# A nanobody against a Moumouvirus ankyrin repeat protein

The surface our nanobody covers belongs to an ankyrin repeat protein from Moumouvirus. Neighbouring helices offer a patch of hydrophobic side chains, with aspartates nearby and a polar loop carrying histidines and an asparagine.

Here is the target, possibly one domain of the protein: MNSKNYFIVVEHNTFLEKKYDFTNKISEYQNNITDLFMDKDILHIYPVEYLCRFLDRGDIIYKVIFPIDNSSFNLIKHPEKEIYIANLITLGKVYCLSKRRTWKYLMSLGMNIRLDNDDALITVCSRGYLKIAKFLIKNGADINTRGSAKHHNKGMALAVAVFGNHLETTKYLIENGVKFDEGILNIAKVKGDIRLRNYLNSLNTNK

And here is the starting nanobody: QVQLVESGGGLVQPGRSLRLSCAASGYSSDRAILAWYRQAPGKQRELVASIIWNNNTIYADSVKGRFTISRDNGKNTVYLQMNSLKPEDTAVYYCNVFGSDYWGQGTQVTVSS

Predicted complex (target, then binder):
Amino acid sequence: MNSKNYFIVVEHNTFLEKKYDFTNKISEYQNNITDLFMDKDILHIYPVEYLCRFLDRGDIIYKVIFPIDNSSFNLIKHPEKEIYIANLITLGKVYCLSKRRTWKYLMSLGMNIRLDNDDALITVCSRGYLKIAKFLIKNGADINTRGSAKHHNKGMALAVAVFGNHLETTKYLIENGVKFDEGILNIAKVKGDIRLRNYLNSLNTNK
Amino acid sequence: QVQLVESGGGLVQPGRSLRLSCAASGYSSDRAILAWYRQAPGKQRELVASIIWNNNTIYADSVKGRFTISRDNGKNTVYLQMNSLKPEDTAVYYCNVFGSDYWGQGTQVTVSS
Repeated sequence: MNSKNYFIVVEHNTFLEKKYDFTNKISEYQNNITDLFMDKDILHIYPVEYLCRFLDRGDIIYKVIFPIDNSSFNLIKHPEKEIYIANLITLGKVYCLSKRRTWKYLMSLGMNIRLDNDDALITVCSRGYLKIAKFLIKNGADINTRGSAKHHNKGMALAVAVFGNHLETTKYLIENGVKFDEGILNIAKVKGDIRLRNYLNSLNTNK
Repeated sequence: QVQLVESGGGLVQPGRSLRLSCAASGYSSDRAILAWYRQAPGKQRELVASIIWNNNTIYADSVKGRFTISRDNGKNTVYLQMNSLKPEDTAVYYCNVFGSDYWGQGTQVTVSS
């Protein structure tokens, strides 16, 4: 079930064609792979097993369809990252990352929801996708994850939920044992909706 | 291990500008929350500005419209552009990878005539 399913990740308001032919644009780079992968007009394609690494790039995904029988088809891997480019792409079905059925489907294809120290949980908390956060935690994600970055605070999911002003997600995390500190309160003091600030302050003053 | 080095502080007159820099090393994710804090004599350290990996920013009300936090493409450097400085901005400024125990040694900003 591995490595045969590819997706793109985009924001929901992104205009996309049904089909793409990047053959001429790819040939313009003449083996300069670094510049090729920096071209924002060429779609980046992600294998499902590593998809959780790239979910900060949008809130919807499209399944990618390759014309593998076409002798002109060319799939190019980034030398250091799990990112691909293809000269011939057809976009298939669209899926919303806010929907549990999307995550269930992707997991059935081999998506690793625990990839990069539960980065996916941090992403969905930053977006306020409470139903998805609950789903990930029930499926083994560490609610106290620090994400992929070294030495981050044990409350990274909480920090991004507060940064995003997501009251209900914040409540859920705290009610389920996420520890918070003065740093979280500082974000709430300068960012949040009055209800979020009042909620967090009430917990800090609770004797 | 994360190391943070602040620079760019100094003594300036009210209304002038400074640009603070923080060079960070040892952190390995594009998905960090970066922050500038300040601490004036006799006061608690307070958050001044923060930037998340998607370039969303927050600012303390006292600095909105005057300060701009930014990060450099492809470098582990975060900046604080401080315009229209006031005596109330006098403090030691620290950068921090949000939520970590890692702090720089700070850089002094003094706004005085």

Every structure and binding outcome here is a computer prediction, with nothing measured. Numbering runs sequentially along each chain, without an antibody scheme. Each mutant carries swaps in the nanobody and is compared with the reference, the best design so far.

## CDR1 and its neighbouring loops

The variant with serine in place of Gly26 and histidine in place of Ile33 shows far poorer predicted binding. In the reference's CDR1, Gly26 only grazes target Lys150, while Ile33 rests against target Met156 and Phe163. The mutant cannot be placed reliably. Polar histidine may suit that greasy patch badly, but we can't separate the swaps.

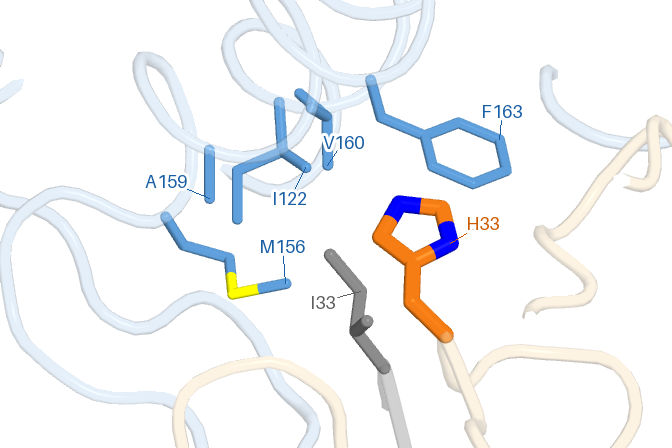
Histidine (orange) in place of Ile33 (gray), with target residues including Met156 and Phe163 in blue. In every panel, a dashed line is a polar contact in that particular model; a bond that most other predictions lack is treated as absent in the text.

The mutant with tyrosine in place of Ser29 and threonine in place of Gly99 should bind about as the reference does. Position 29 loses its contact with target Ala149. In CDR3, threonine keeps a backbone hydrogen bond to target Asn153 and trades the backbone-to-backbone one for packing. Gains and losses may cancel, and we keep the starting design.

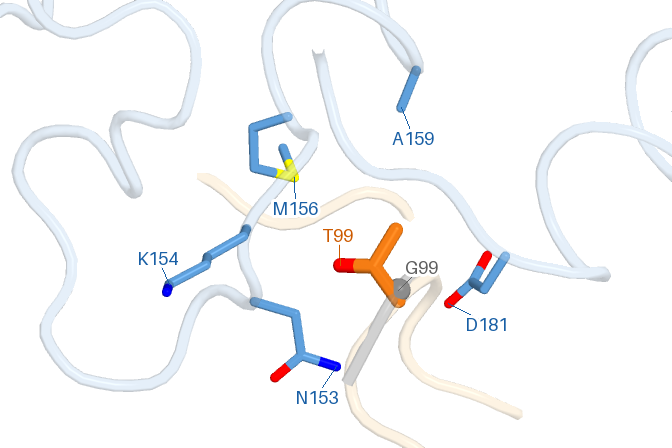
Threonine in place of Gly99, with target Asn153, Lys154 and Asp181.

If we put phenylalanine in place of Ile33 and lysine in place of Ile52, binding is likely to be far poorer. Both isoleucines, from CDR1 and CDR2, lean on target Phe163, and the mutant finds no dependable arrangement. Extra bulk, a charge beside that ring, or both could be responsible.

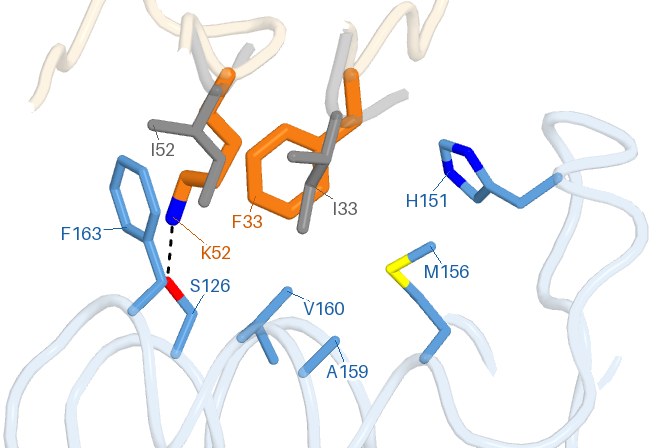
Phenylalanine in place of Ile33 and lysine in place of Ile52, with target Met156, Val160 and Phe163.

## CDR2 and CDR3, across helices and loop

Here's the takeaway for valine in place of Asn56: predicted binding deteriorates. Either CDR2 side chain contacts target Phe163. Elsewhere, binder Trp53 gains target Asp56 and binder Leu47 loses target Asn186, but the contacts offer no clear explanation.

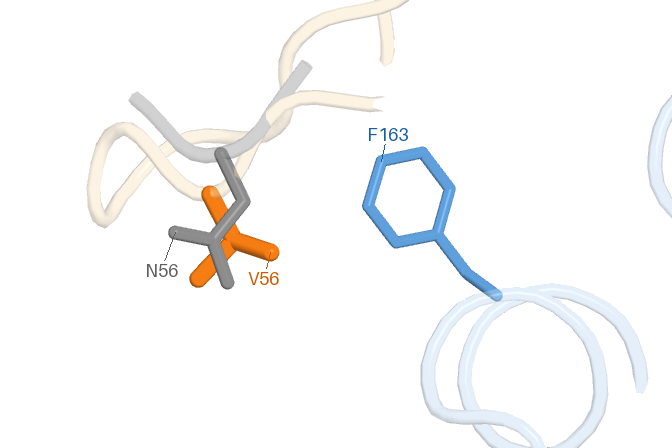
Valine in place of Asn56, with target Phe163.

The variant with leucine in place of Phe98 shows poorer modelled binding. This CDR3 ring nestles among target Ala159, Gly183, Ile184 and Ile187. Leucine keeps only Ile187 of these, though its backbone gains a hydrogen bond to target Asn153. The smaller side chain probably underfills the site.

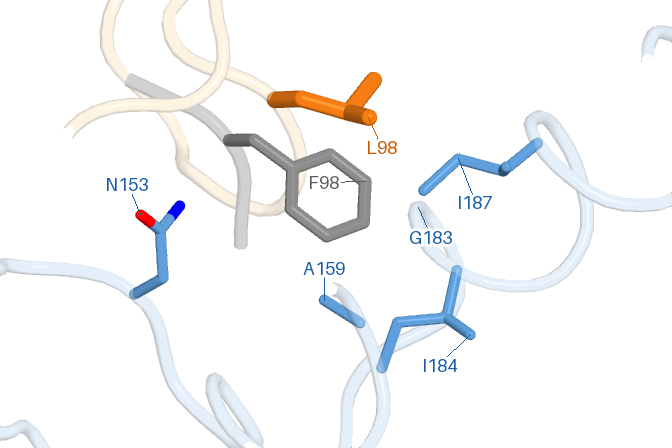
Leucine in place of Phe98, with target Asn153, Ala159, Ile184 and Ile187.

The mutant with leucine in place of Ser100 should bind more avidly than the reference. Serine hardly reaches target His151 and Asn153, whereas leucine lies against His151, plausibly covering the ring with nonpolar surface. Binder Tyr27 also engages target His151 and His152, although binder Tyr102 loses His151. This becomes our reference.

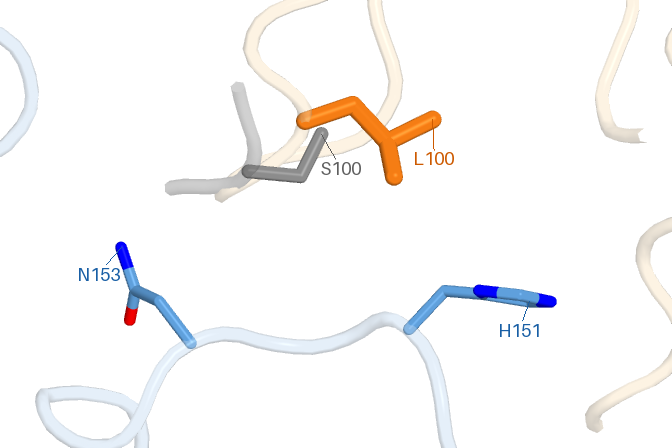
Leucine in place of Ser100, with target His151 and Asn153.

If we put serine in place of Asn56 and tyrosine in place of Phe98, binding is likely to be better. Position 56 only brushes target Phe163, before and after. Tyrosine retains most of the ring's packing, reaches target Lys154 and hydrogen-bonds to target Asp181. A hydroxyl meeting a carboxylate is an attractive explanation, though neither swap is tested alone. Both carry forward.

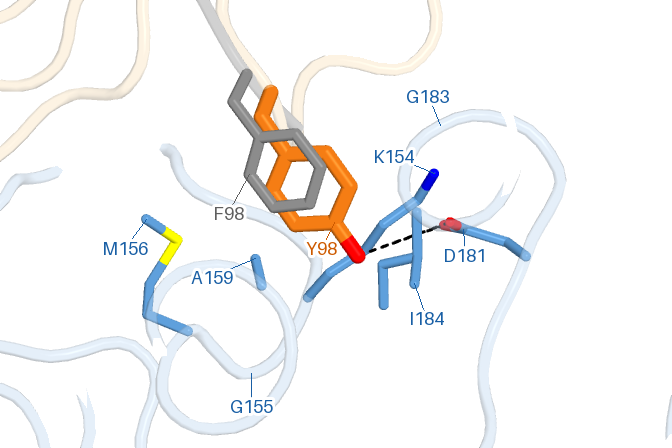
Tyrosine in place of Phe98, with target Lys154, Met156, Asp181 and Ile184.

Here's the takeaway for glycine in place of Ala32 and phenylalanine in place of Tyr98: computed binding deteriorates sharply. Position 32 stays marginal, moving from target His152 to Met156. Phenylalanine forfeits the hydrogen bond to target Asp181, and binder Gly99 loses its backbone bond to target Asn153. Glycine may also loosen CDR1, so both swaps could contribute.

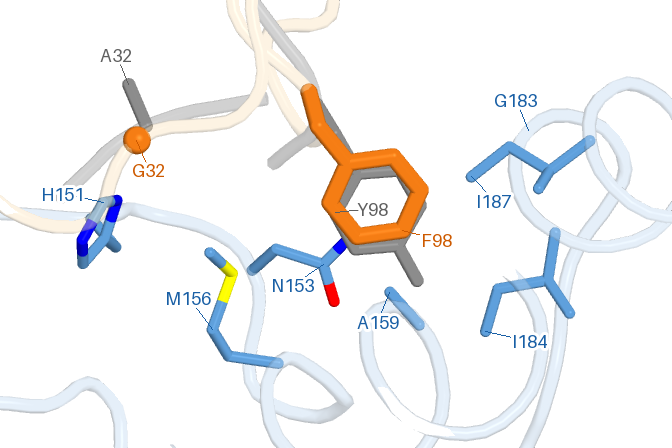
Glycine in place of Ala32 and phenylalanine in place of Tyr98, with target Asn153, Met156 and Ile187.

## Around the target's hydrophobic patch

The variant with leucine in place of Ser50 shows much poorer predicted binding. This CDR2 serine just skims target Phe163; leucine presses against both it and target Ile187. Meanwhile, binder Ile33 loses target Ala159 and Phe163, and binder Arg31 loses a salt bridge to target Asp56. Leucine seems to make its contacts by displacing others.

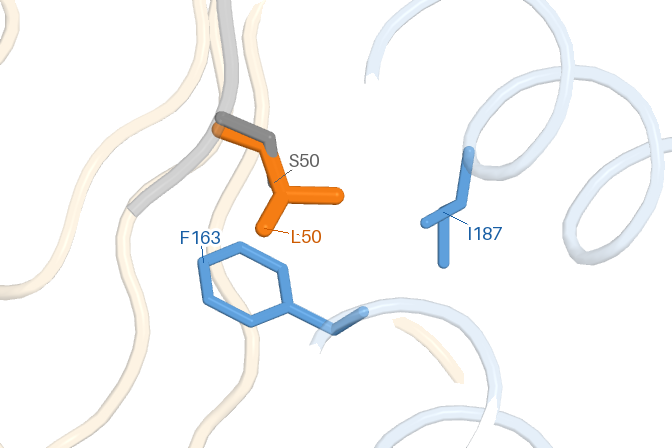
Leucine in place of Ser50, with target Phe163 and Ile187.

The mutant with tryptophan in place of Tyr98 should bind far less avidly than the reference. Tryptophan still meets target Met156, Ala159 and Ile184, but loses Gly183 and the hydrogen bond to Asp181. The binder's framework residues Tyr37 and Leu47 also let go of target Asn186. Apparently, an aromatic ring here can be too large.

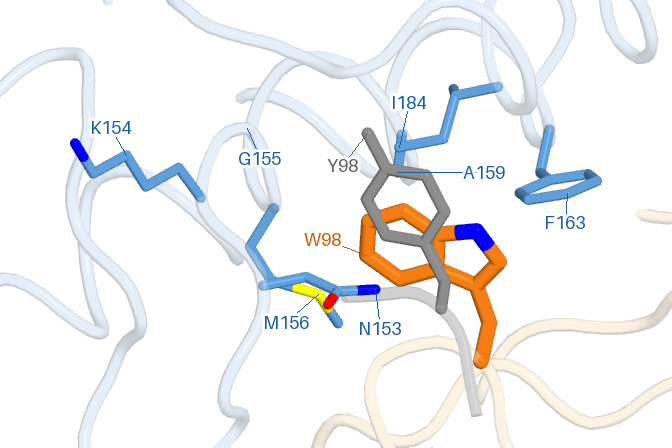
Tryptophan in place of Tyr98, with target Asn153, Met156, Ala159 and Ile184.

If we put lysine in place of Ser50 and leucine in place of Tyr59, binding is likely to be far poorer. The original residues make only glancing contact with target Phe163 and Val190, respectively, and no trustworthy complex emerges for the mutant. Given leucine's result at 50, a long, charged lysine is suspect, though the other swap may matter.

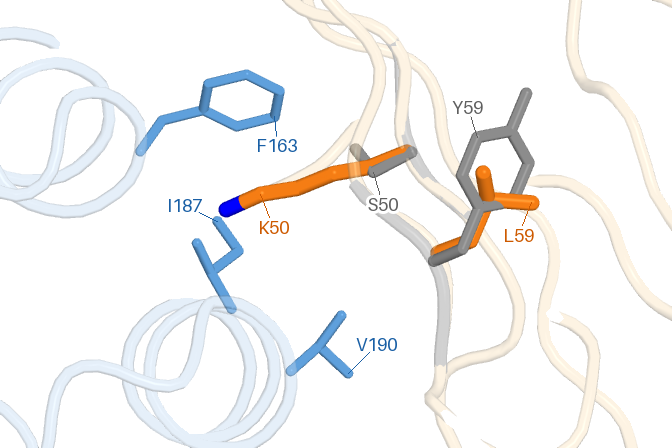
Lysine in place of Ser50 and leucine in place of Tyr59, overlaid on the reference's pose, with target Phe163, Ile187 and Val190.

## CDR3 beside the polar loop

Here's the takeaway for phenylalanine in place of Tyr98 and asparagine in place of Gly99: expected binding falls steeply. Asparagine takes over hydrogen bonding to target Asp181, but glycine's backbone bond to target Asn153 disappears. Reaching that aspartate from next door apparently doesn't make up for the losses.

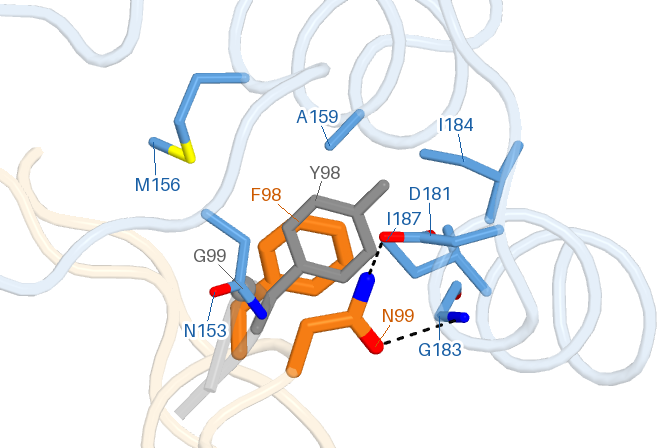
Phenylalanine in place of Tyr98 and asparagine in place of Gly99, with target Asn153, Asp181 and Ile187.

The variant with asparagine in place of Ser56 and asparagine in place of Leu100 shows poorer modelled binding. Position 56 remains at the fringe of target Phe163. Position 100 leaves target His151 without finding a steady partner, and binder Tyr98 loses its hydrogen bond to target Asp181. That fits a nonpolar preference at 100, without isolating it.

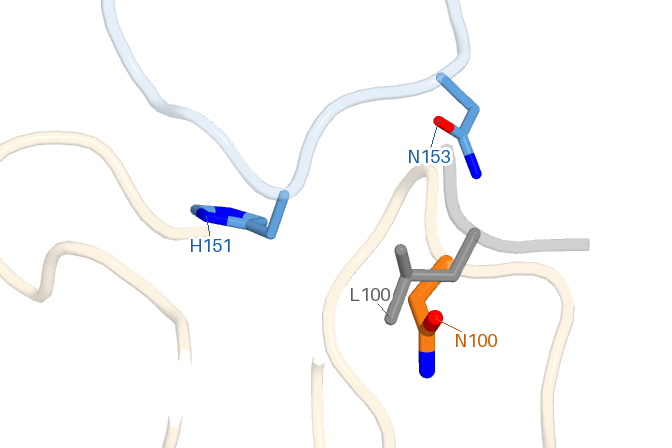
Asparagine in place of Leu100, with target His151 and Asn153.

## CDR1 and CDR2 along the helices

The mutant with glutamine in place of Arg31 and proline in place of Ile58 should bind far less avidly than the reference. Arginine forms salt bridges with target Asp56 and Asp119 and a hydrogen bond with Thr123; isoleucine spans target Phe163, Ile187, Val190 and Lys191. The mutant's placement is uncertain. Glutamine removes the charge and proline may distort the backbone, so either could be costly.

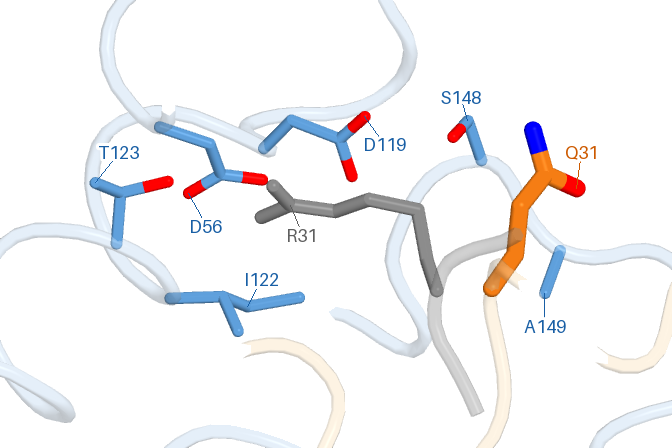
Glutamine in place of Arg31, overlaid on the reference's pose, with target Asp56, Asp119 and Thr123.

If we put tyrosine in place of Trp53 and serine in place of Tyr59, binding is likely to be comparable. Position 53 exchanges target Ile122 and Val160 for contact with target Asp56 and a hydrogen bond to Ser126, perhaps an even trade. Position 59 scarcely meets target Val190 either way. The reference stands.

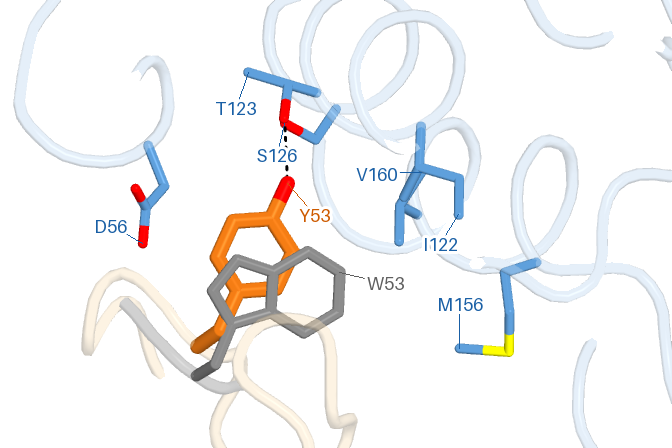
Tyrosine in place of Trp53, with target Asp56, Ile122, Ser126 and Val160.

Here's the takeaway for leucine in place of Ile33: predicted binding improves. Leucine keeps target Ala159 and Phe163 and exchanges Met156 for Ile187, so moving the side chain's branch may improve the fit. Binder Arg31 gains hydrogen bonds to the backbone of target Cys52 and Arg53. It loses its salt bridge to target Asp119, however, and binder Asp30 nears the like-charged target Asp56. We keep this swap.

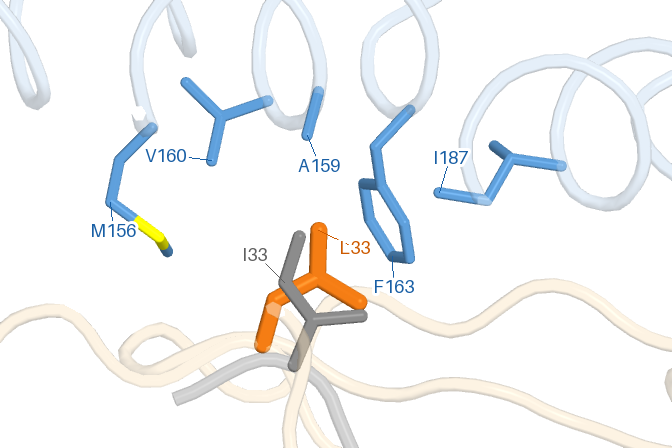
Leucine in place of Ile33, with target Met156, Ala159, Phe163 and Ile187.

## The whole interface

The best design combines Leu33, Ser56, Tyr98 and Leu100. Its interface is confidently modelled, and it is predicted to bind far better than the start.

Here is its sequence: QVQLVESGGGLVQPGRSLRLSCAASGYSSDRALLAWYRQAPGKQRELVASIIWNNSTIYADSVKGRFTISRDNGKNTVYLQMNSLKPEDTAVYYCNVYGLDYWGQGTQVTVSS

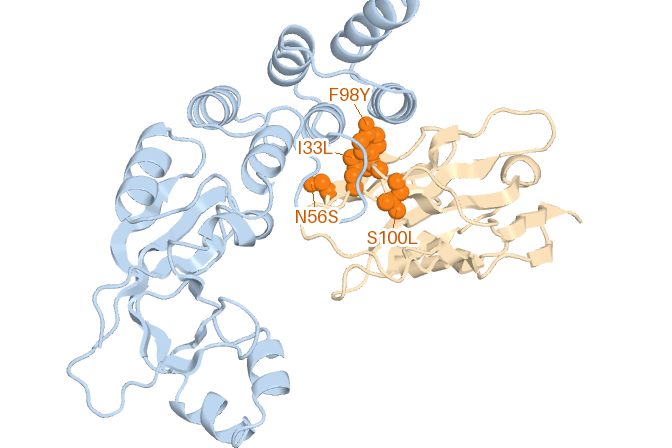
The final complex, with the target pale blue, the binder pale orange and side chains that differ from the start as orange spheres.

So what does this target want? In the binder's CDR3, the predictions favor tyrosine at 98, filling a hydrophobic site while reaching target Asp181, and leucine at 100 against target His151. Between them, glycine supplies a backbone hydrogen bond to target Asn153, though threonine appears tolerable.

Around target Phe163, they favor aliphatic side chains at binder positions 33, 52 and 58, with leucine preferred at 33, and small serines at 50 and 56. Arginine at binder position 31 complements the target's aspartates, while 53 seems to accept tryptophan or tyrosine. The evidence for 31, 52, 53, 58, 99 and serine at 56 comes from contacts and paired swaps, so hold it more loosely.

The predictions disfavor bulk at binder position 50, valine at 56, and leucine or tryptophan at 98. More tentatively, they warn against pushing histidine or lysine into the target's hydrophobic patch.